Q: The target is 6-carboxy-5,6,7,8-tetrahydropterin synthase from the Terrabacteria group, and the binder is a 93-residue minibinder.

Target sequence: MSSNQEEIPEIKKTESNSETWIIGKEFRFEASHQLPNHDGKCARLHGHSWRGVIYVSGNELVNSGGKQGMIMDYGDIKKHLKPLLDDYLDHYHLNETTGLVNPTSEAIAKWIYEQLENKIPGLVAVRIDETCTSQCIYSKGKNNFLIL

Starting binder sequence: MEERIEEVIERIEKVIDTDKERAIELLEEVLDLMKEAEETDESFAVQGKDYSIVIMKYGIVMWDKKFGILFKKSAEDYEELIEALEDLINKLR

Modelled complex:
């Protein structure tokens, strides 16, 4: 009489959610910025060769077709990222093009994340390297994880 | 050498908005210094009231407060960066 209550939902739940892949797409841009409240050299106009990574996570691979075995085609990430590079980031003054008053690496990473979060399914983090020895990773929500 | 370049940059800042011919002469001094210097990771920035120029390791941008980008050029290495500065100087003439 109560056999319907034991009919298998726990088996589906426990086995289907154990795997996660993370992929990253690197990008670069040349941009100037100014940090008006900084008490050192960064209060003056200066520029960097910036590096970044778009991190996408998924728990299912594409099962068929030309993208079989992928979470997402890196070309699709690039498609959404390219307008930001072309119109806002690459060879621009970030204070003006992004509208950020204080465009630190943290603010820039967050800004890029917010531009992409509704366009790239599975976006989990944006990394920005202002120099070769400094890195900032921005992530939103409960799915925090280490990115190596 | 980077200190010498910075000293010329500071002089450009004083004239970039008001004396185009003098700014060009000083940019030619920066060019000459860069030809004798080694590549650096530091940027060199002219920030005038209206005009700004930033020379970065892999490119140059010049922009105007009212009209936006006036010049931009990428460089893949130091020789190309020097050529990009030459191109900027020629455009300003």
């Amino acid at each position: 009489m109560s056999s319907n209550q034991e009919e298998i939902p726990e088996i589906k739940k426990t086995e289907s959610n154990s795997e996660t892949w993370i992929i990253g797409k690197e990008f670069r841009f040349e941009a100037s910025h100014q940090l008006p409240n900084h008490d050192g050299k960064c209060a003056r106009l200066h520029g960097h060769s910036w590096r970044g990574v778009i991190y996408v996570s998924g728990n299912e691979l594409v099962n068929s077709g030309g993208k079989q075995g992928m979470i997402m085609d890196y070309g699709d990430i690039k498609k959404h990222l390219k307008p930001l590079l072309d119109d806002y980031l690459d060879h621009y003054h970030l204070n003006e093009t992004t509208g950020l008053v204080n465009p630190t690496s943290e603010a820039i990473a967050k800004w890029i994340y917010e531009q992409l979060e509704n366009k790239i399914p599975g976006l989990v983090a944006v990394r920005i390297d202002e120099t070769c020895t400094s890195q900032c990773i921005y992530s939103k929500g409960k799915n925090n994880f280490l990115i190596l | 050498m980077e200190e010498r370049i910075e000293e010329v940059i500071e002089r450009i800042e004083k004239v970039i908005d008001t004396d185009k011919e003098r700014a060009i002469e000083l940019l030619e001094e920066v060019l000459d210094l860069m030809k004798e210097a080694e590549e650096t990771d530091e940027s060199f920035a002219v920030q005038g009231k209206d005009y700004s120029i930033v020379i970065m390791k892999y490119g140059i941008v010049m922009w105007d407060k009212k009209f936006g980008i006036l010049f931009k050029k990428s460089a893949e290495d130091y020789e190309e960066l020097i050529e990009a500065l030459e191109d900027l100087i020629n455009k300003l003439r």

How does this design sit on the target?

A: It has no position that can be predicted with confidence. All the structures and outcomes here come from a structural model, so they are likely but have not been confirmed by measurement.

Q: The first candidate changes F to Y at position 67, in a binder loop. What does that do?

A: With the binder unplaced, F67 has no known partner. The candidate scores about level with the start and is set aside. The added hydroxyl leaves the placement just as uncertain.

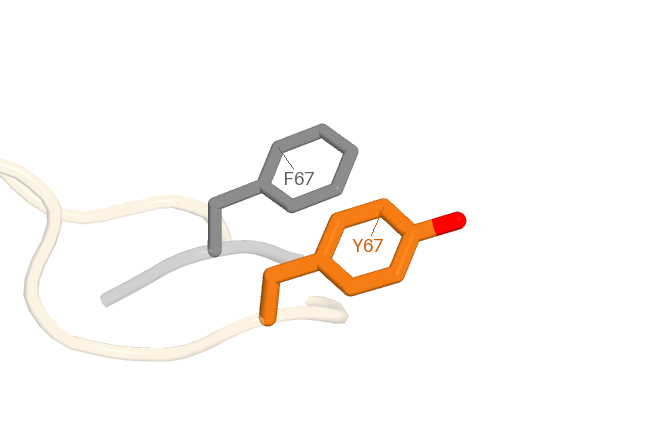
F to Y at binder position 67, with no target residue near enough to draw; close-ups show the old side chain in gray, the new one in orange and target residues in blue. These views use one predicted model apiece and draw its polar contacts as dashes; the discussion ignores those that don't recur across predictions.

Q: What about I to T at position 60, in the binder's third strand?

A: I60 has no assignable contacts either. The substitution is expected to hurt and is dropped. The binder still has no reliable position, so contacts cannot explain the result.

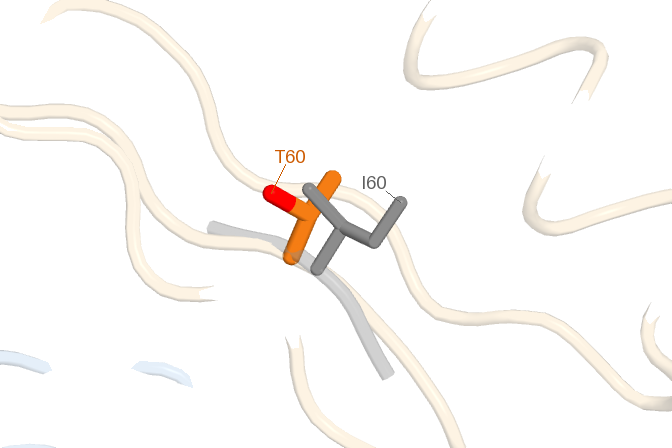
I to T at binder position 60, with no target residue close enough to show.

Q: And M to F at position 56 together with G to R at position 68?

A: Both are loop residues without known partners. This candidate scores above the start and becomes the best design so far. The binder now settles into place, with F56 against the target's E30, A31 and G47, while R68 makes no lasting contact. A rigid ring lying on small residues and backbone is a plausible anchor, but the substitutions come together, so neither can take sole credit.

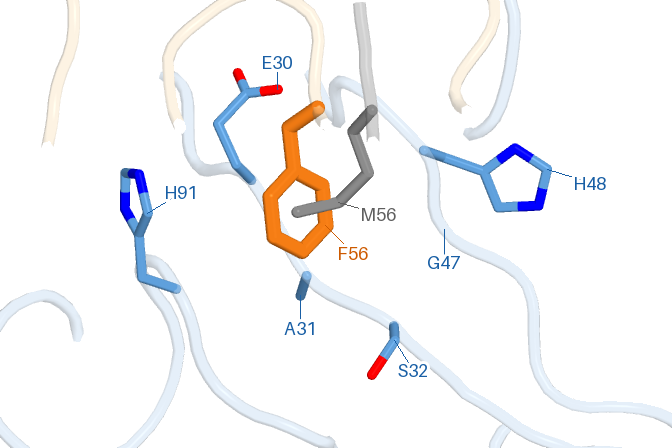
M to F at binder position 56, with target E30, A31, S32, G47, H48 and H91.

Q: What happens with Y to V at position 58?

A: Y58, in the same loop as F56, rests against the target's E30. The candidate scores below the best design so far, so tyrosine stays. Valine still touches E30, but probably covers it less fully than a broad ring does.

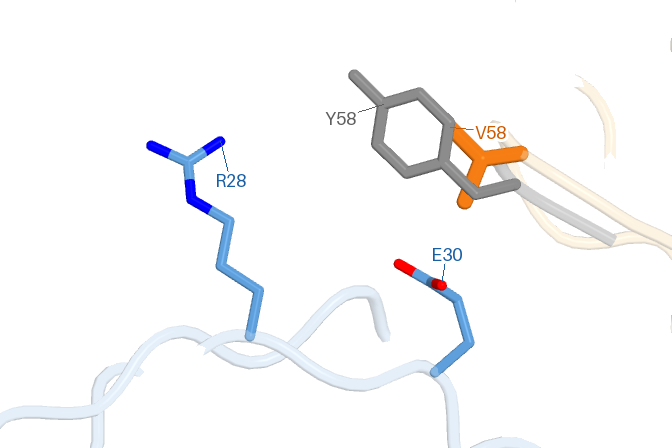
Y to V at binder position 58, with target R28 and E30.

Q: How about Q to R at position 47, in the first strand?

A: The binder's Q47 lies against the target's L45 and hydrogen-bonds to its backbone. The substitution makes little predicted difference and is not kept. Arginine preserves that bond and leans on the target's R44, bringing like charges together, while binder V54 loses touch with L45. The new packing may offset those costs.

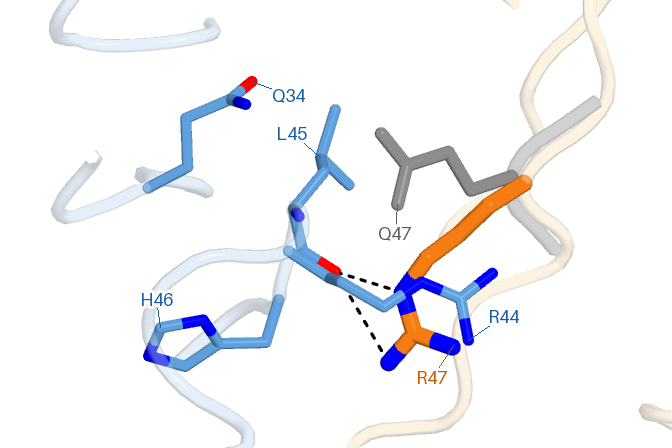
Q to R at binder position 47, with target Q34, R44, L45 and H46.

Q: What does S to G at position 43 do?

A: This loop serine sits against the target's G47 and hydrogen-bonds to its backbone. Replacing it is expected to hurt, and S43 is retained. Glycine only grazes G47 and has no hydroxyl, so the likely cost is the lost bond and a looser fit.

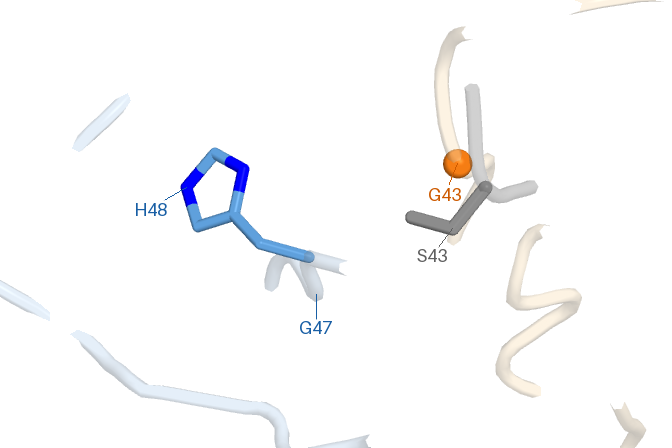
S to G at binder position 43, with target G47 and H48.

Q: And D to S at position 41, in the same loop?

A: D41 has no consistent contact with the target. The score is essentially unchanged, and the substitution is left out. Serine finds no partner either. Binder Q47 loses its bond to the backbone of target L45, which suggests that this bond is dispensable.

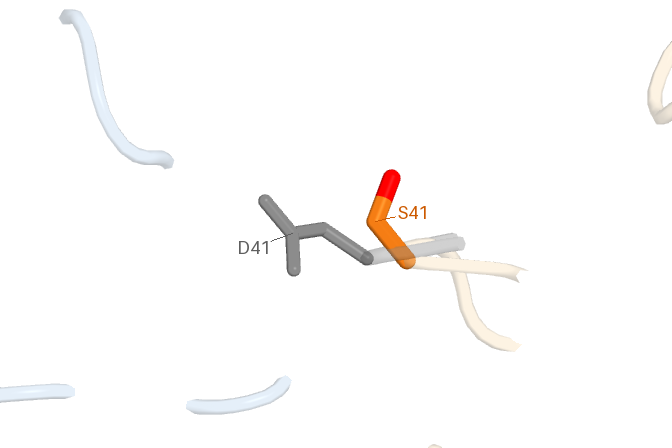
D to S at binder position 41, with no target residue within drawing range.

Q: What about F to M at position 67?

A: With the binder in place, F67 rests on the target's H93 and E96. Methionine scores below phenylalanine and is discarded. It reaches the same residues, but binder W63 loses its contact with target Y92. The stiff ring may both suit the histidine and help hold nearby binder residues in position.

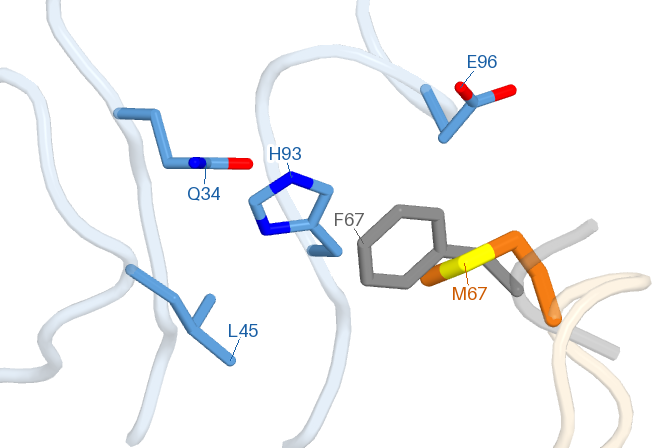
F to M at binder position 67, with target Q34, L45, H93 and E96.

Q: How does F to Y at position 56 fare?

A: F56 covers the target's E30, A31 and G47. The substitution is expected to hurt, so phenylalanine remains. Tyrosine keeps those contacts, reaches H48 and hydrogen-bonds to the backbone of S32, so the contacts alone do not explain the drop. Perhaps burying the hydroxyl costs more than its bond returns.

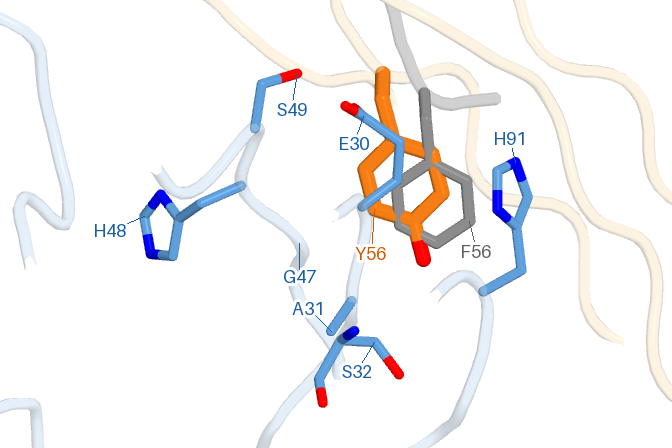
F to Y at binder position 56, with target E30, A31, S32, G47, H48, S49 and H91.

Q: And V to R at position 54, in the second strand?

A: V54 makes a hydrophobic contact with the target's L45. This candidate scores far below the best design so far and is dropped. The binder can no longer be placed reliably, probably because a long, charged side chain is a poor match for a leucine.

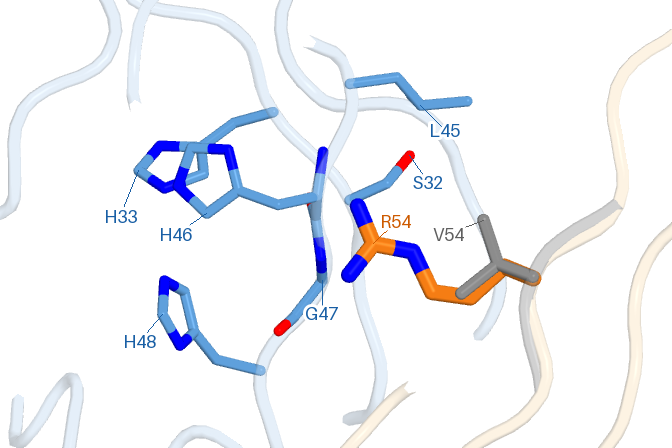
V to R at binder position 54, overlaid on the earlier design's pose, with target S32, H33, L45, H46, G47 and H48.

Q: What if V goes to S at position 54, along with K to L at position 72?

A: V54 touches the target's L45, and K72, in the fourth strand, lies along H91. The pair is expected to hurt badly, and neither is kept. The placement again becomes uncertain. Serine and arginine both put a polar group where valine meets leucine, which suggests a need for a nonpolar residue at 54, although losing K72 could also contribute.

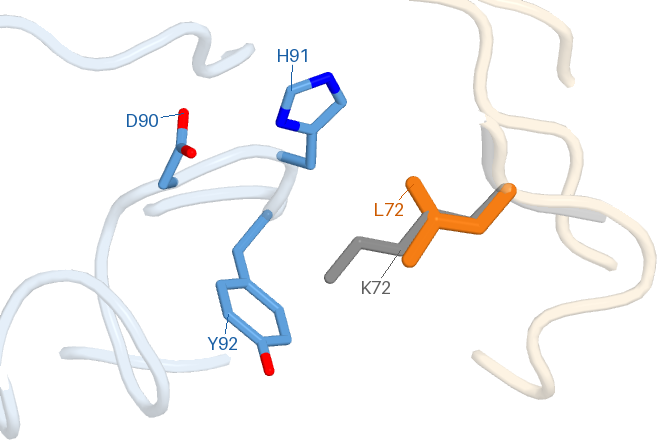
K to L at binder position 72, overlaid on the earlier design's pose, with target D90, H91 and Y92.

Q: What about S to V at position 74, also in the fourth strand?

A: S74 only brushes the target's H91. Valine scores above serine and is carried forward. It sits against H91, probably offering the ring more nonpolar surface, and its branched shape suits a strand. Elsewhere, binder F56 reaches target S32, the backbone of binder K57 bonds to E30, and binder Q47 trades its bond to the L45 backbone for one to Q34.

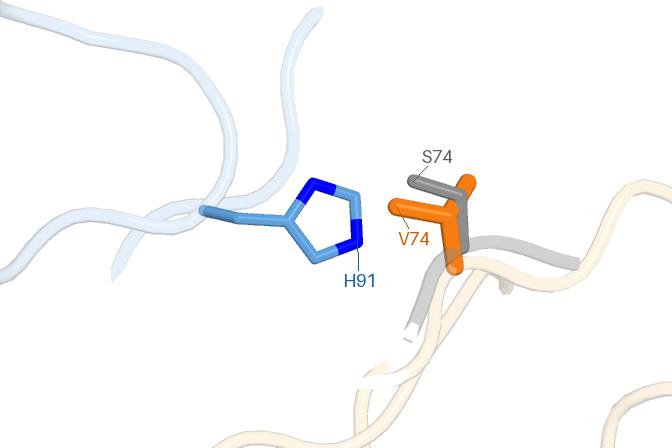
S to V at binder position 74, with target H91.

Q: What comes of W to Y at position 63, in the third strand?

A: W63 lies against the target's S32, Y92 and H93. The substitution is expected to help and joins the best design so far. Tyrosine still rests on Y92 and H93, and it hydrogen-bonds to S32 and the backbone of H91, Y92 and H93. A smaller ring tipped with a hydroxyl seems to suit this polar spot.

The binder also shifts: its Y58 reaches target R28 and its I69 reaches Y92, while K57 loses its bond to E30, Y58 loses a backbone bond to H91, and V61 leaves H91.

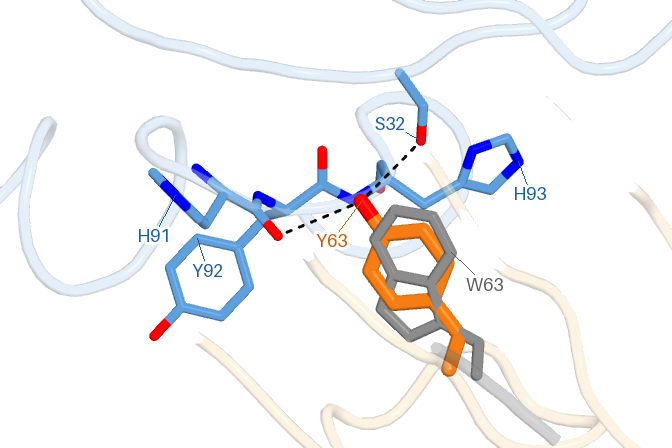
W to Y at binder position 63, with target S32, H91, Y92 and H93.

Q: And F to M at position 56 combined with F to L at position 67?

A: At this stage F56 touches the target's E30, A31, S32, G47 and H91, and F67 touches L45, H93 and E96. The candidate scores far below the best design so far, and both rings stay. M56 reaches H48 but gives up S32 and H91, while L67 holds only H93. Binder K57 and Y58 form backbone bonds to target S49, Y58 leaves R28, and Q47 returns from Q34 to L45. Losing both rings probably lets the interface slip, though their shares cannot be separated.

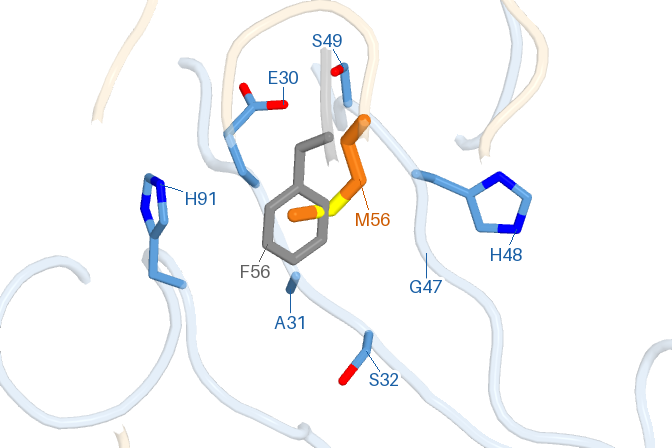
F to M at binder position 56, with target E30, A31, S32, G47, H48, S49 and H91.

Q: How does Y to V at position 58 do in the current design?

A: Y58 now spans the target's R28 and E30, and its backbone bonds to E30. Valine is again expected to hurt and is not adopted. It merely touches E30, without the bond or the R28 contact. Both valine candidates suggest that this position benefits from a side chain with more reach.

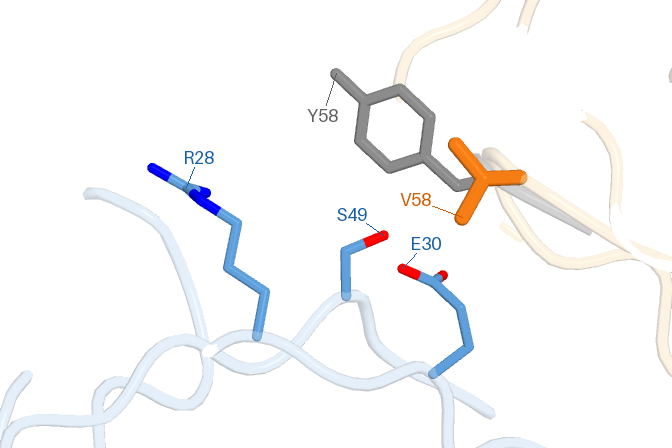
Y to V at binder position 58, with target R28, E30 and S49.

Q: What about G to S at position 59, in the third strand?

A: G59 makes only glancing contact with the target's H91. This candidate scores above the best design so far and takes its place. S59 hydrogen-bonds to target E30 through both backbone and side chain. A small hydroxyl is a natural partner for glutamate, and replacing glycine may also steady the strand.

Binder E6 gains a salt bridge with target R44, K57 regains E30, and V61 returns to H91. In exchange, F56 leaves H91, Y58 leaves R28, and Y63 loses its bond to the H93 backbone.

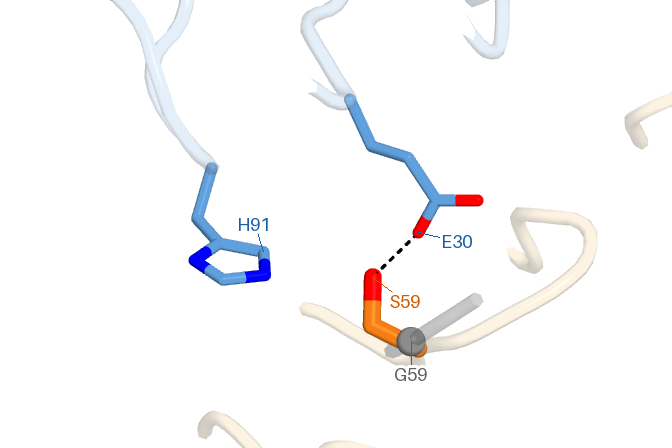
G to S at binder position 59, with target E30 and H91.

Q: And S to Q at position 43 with Y to L at position 58?

A: S43 touches and bonds to the backbone of target G47, while Y58 rests on E30 and bonds to it through its own backbone. Together the substitutions are expected to hurt greatly, and both are dropped. Q43 keeps the serine's contacts, but L58 has no lasting partner. Binder E6 loses R44, K57 loses E30 and F56 loses S32, while F56 and S59 pick up H91. Given the valine results, losing the tyrosine is the likelier cause, but glutamine is never tried alone.

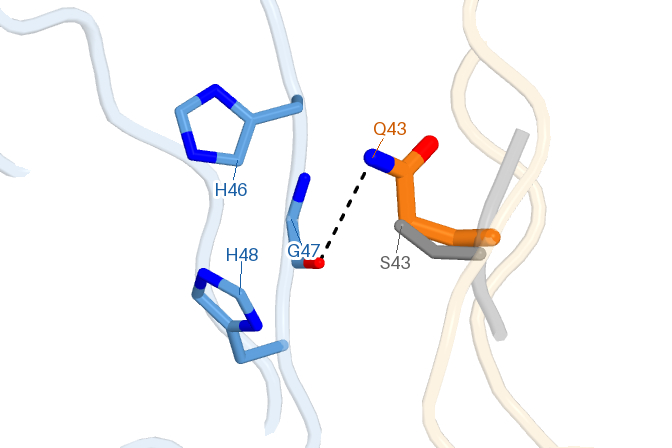
S to Q at binder position 43, with target H46, G47 and H48.

Q: Which design is best overall?

A: The one carrying M to F at position 56, G to S at 59, W to Y at 63, G to R at 68 and S to V at 74. It scores far above the start and has a confidently predicted interface.

Its sequence is: MEERIEEVIERIEKVIDTDKERAIELLEEVLDLMKEAEETDESFAVQGKDYSIVIFKYSIVMYDKKFRILFKKVAEDYEELIEALEDLINKLR

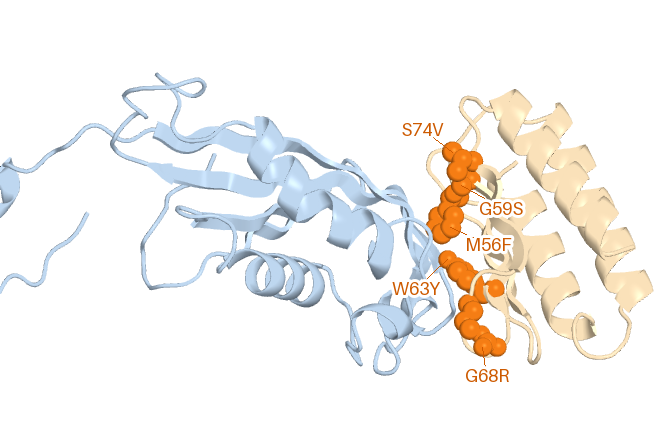
The whole final complex, with the target in pale blue, the binder in pale orange and the side chains that differ from the start as orange spheres.

Q: What does this target want from a binder?

A: The predictions favor aromatic rings on the binder: F56 over the target's E30, A31, S32 and G47, Y58 on E30, and F67 against L45, H93 and E96. They favor hydroxyls in particular places, with S43 at the G47 backbone, S59 at E30, and Y63 at S32 and the H91 backbone. The binder's backbone from K57 to S59 adds bonds to E30.

Target L45 appears to want a small nonpolar partner at binder position 54, flanked by A45 and Q47. Binder V61, I69 and K72 surround target H91, and E6 and E13 in the first helix pair with R44. Valine is preferred to serine at 74, although its H91 contact does not persist in the final design.

The predictions argue against polar or charged residues at 54, aliphatic replacements for the rings at 58 and 67, and glycine at 43. They also disfavor tyrosine at 56, where an extra hydrogen bond comes with a lower score.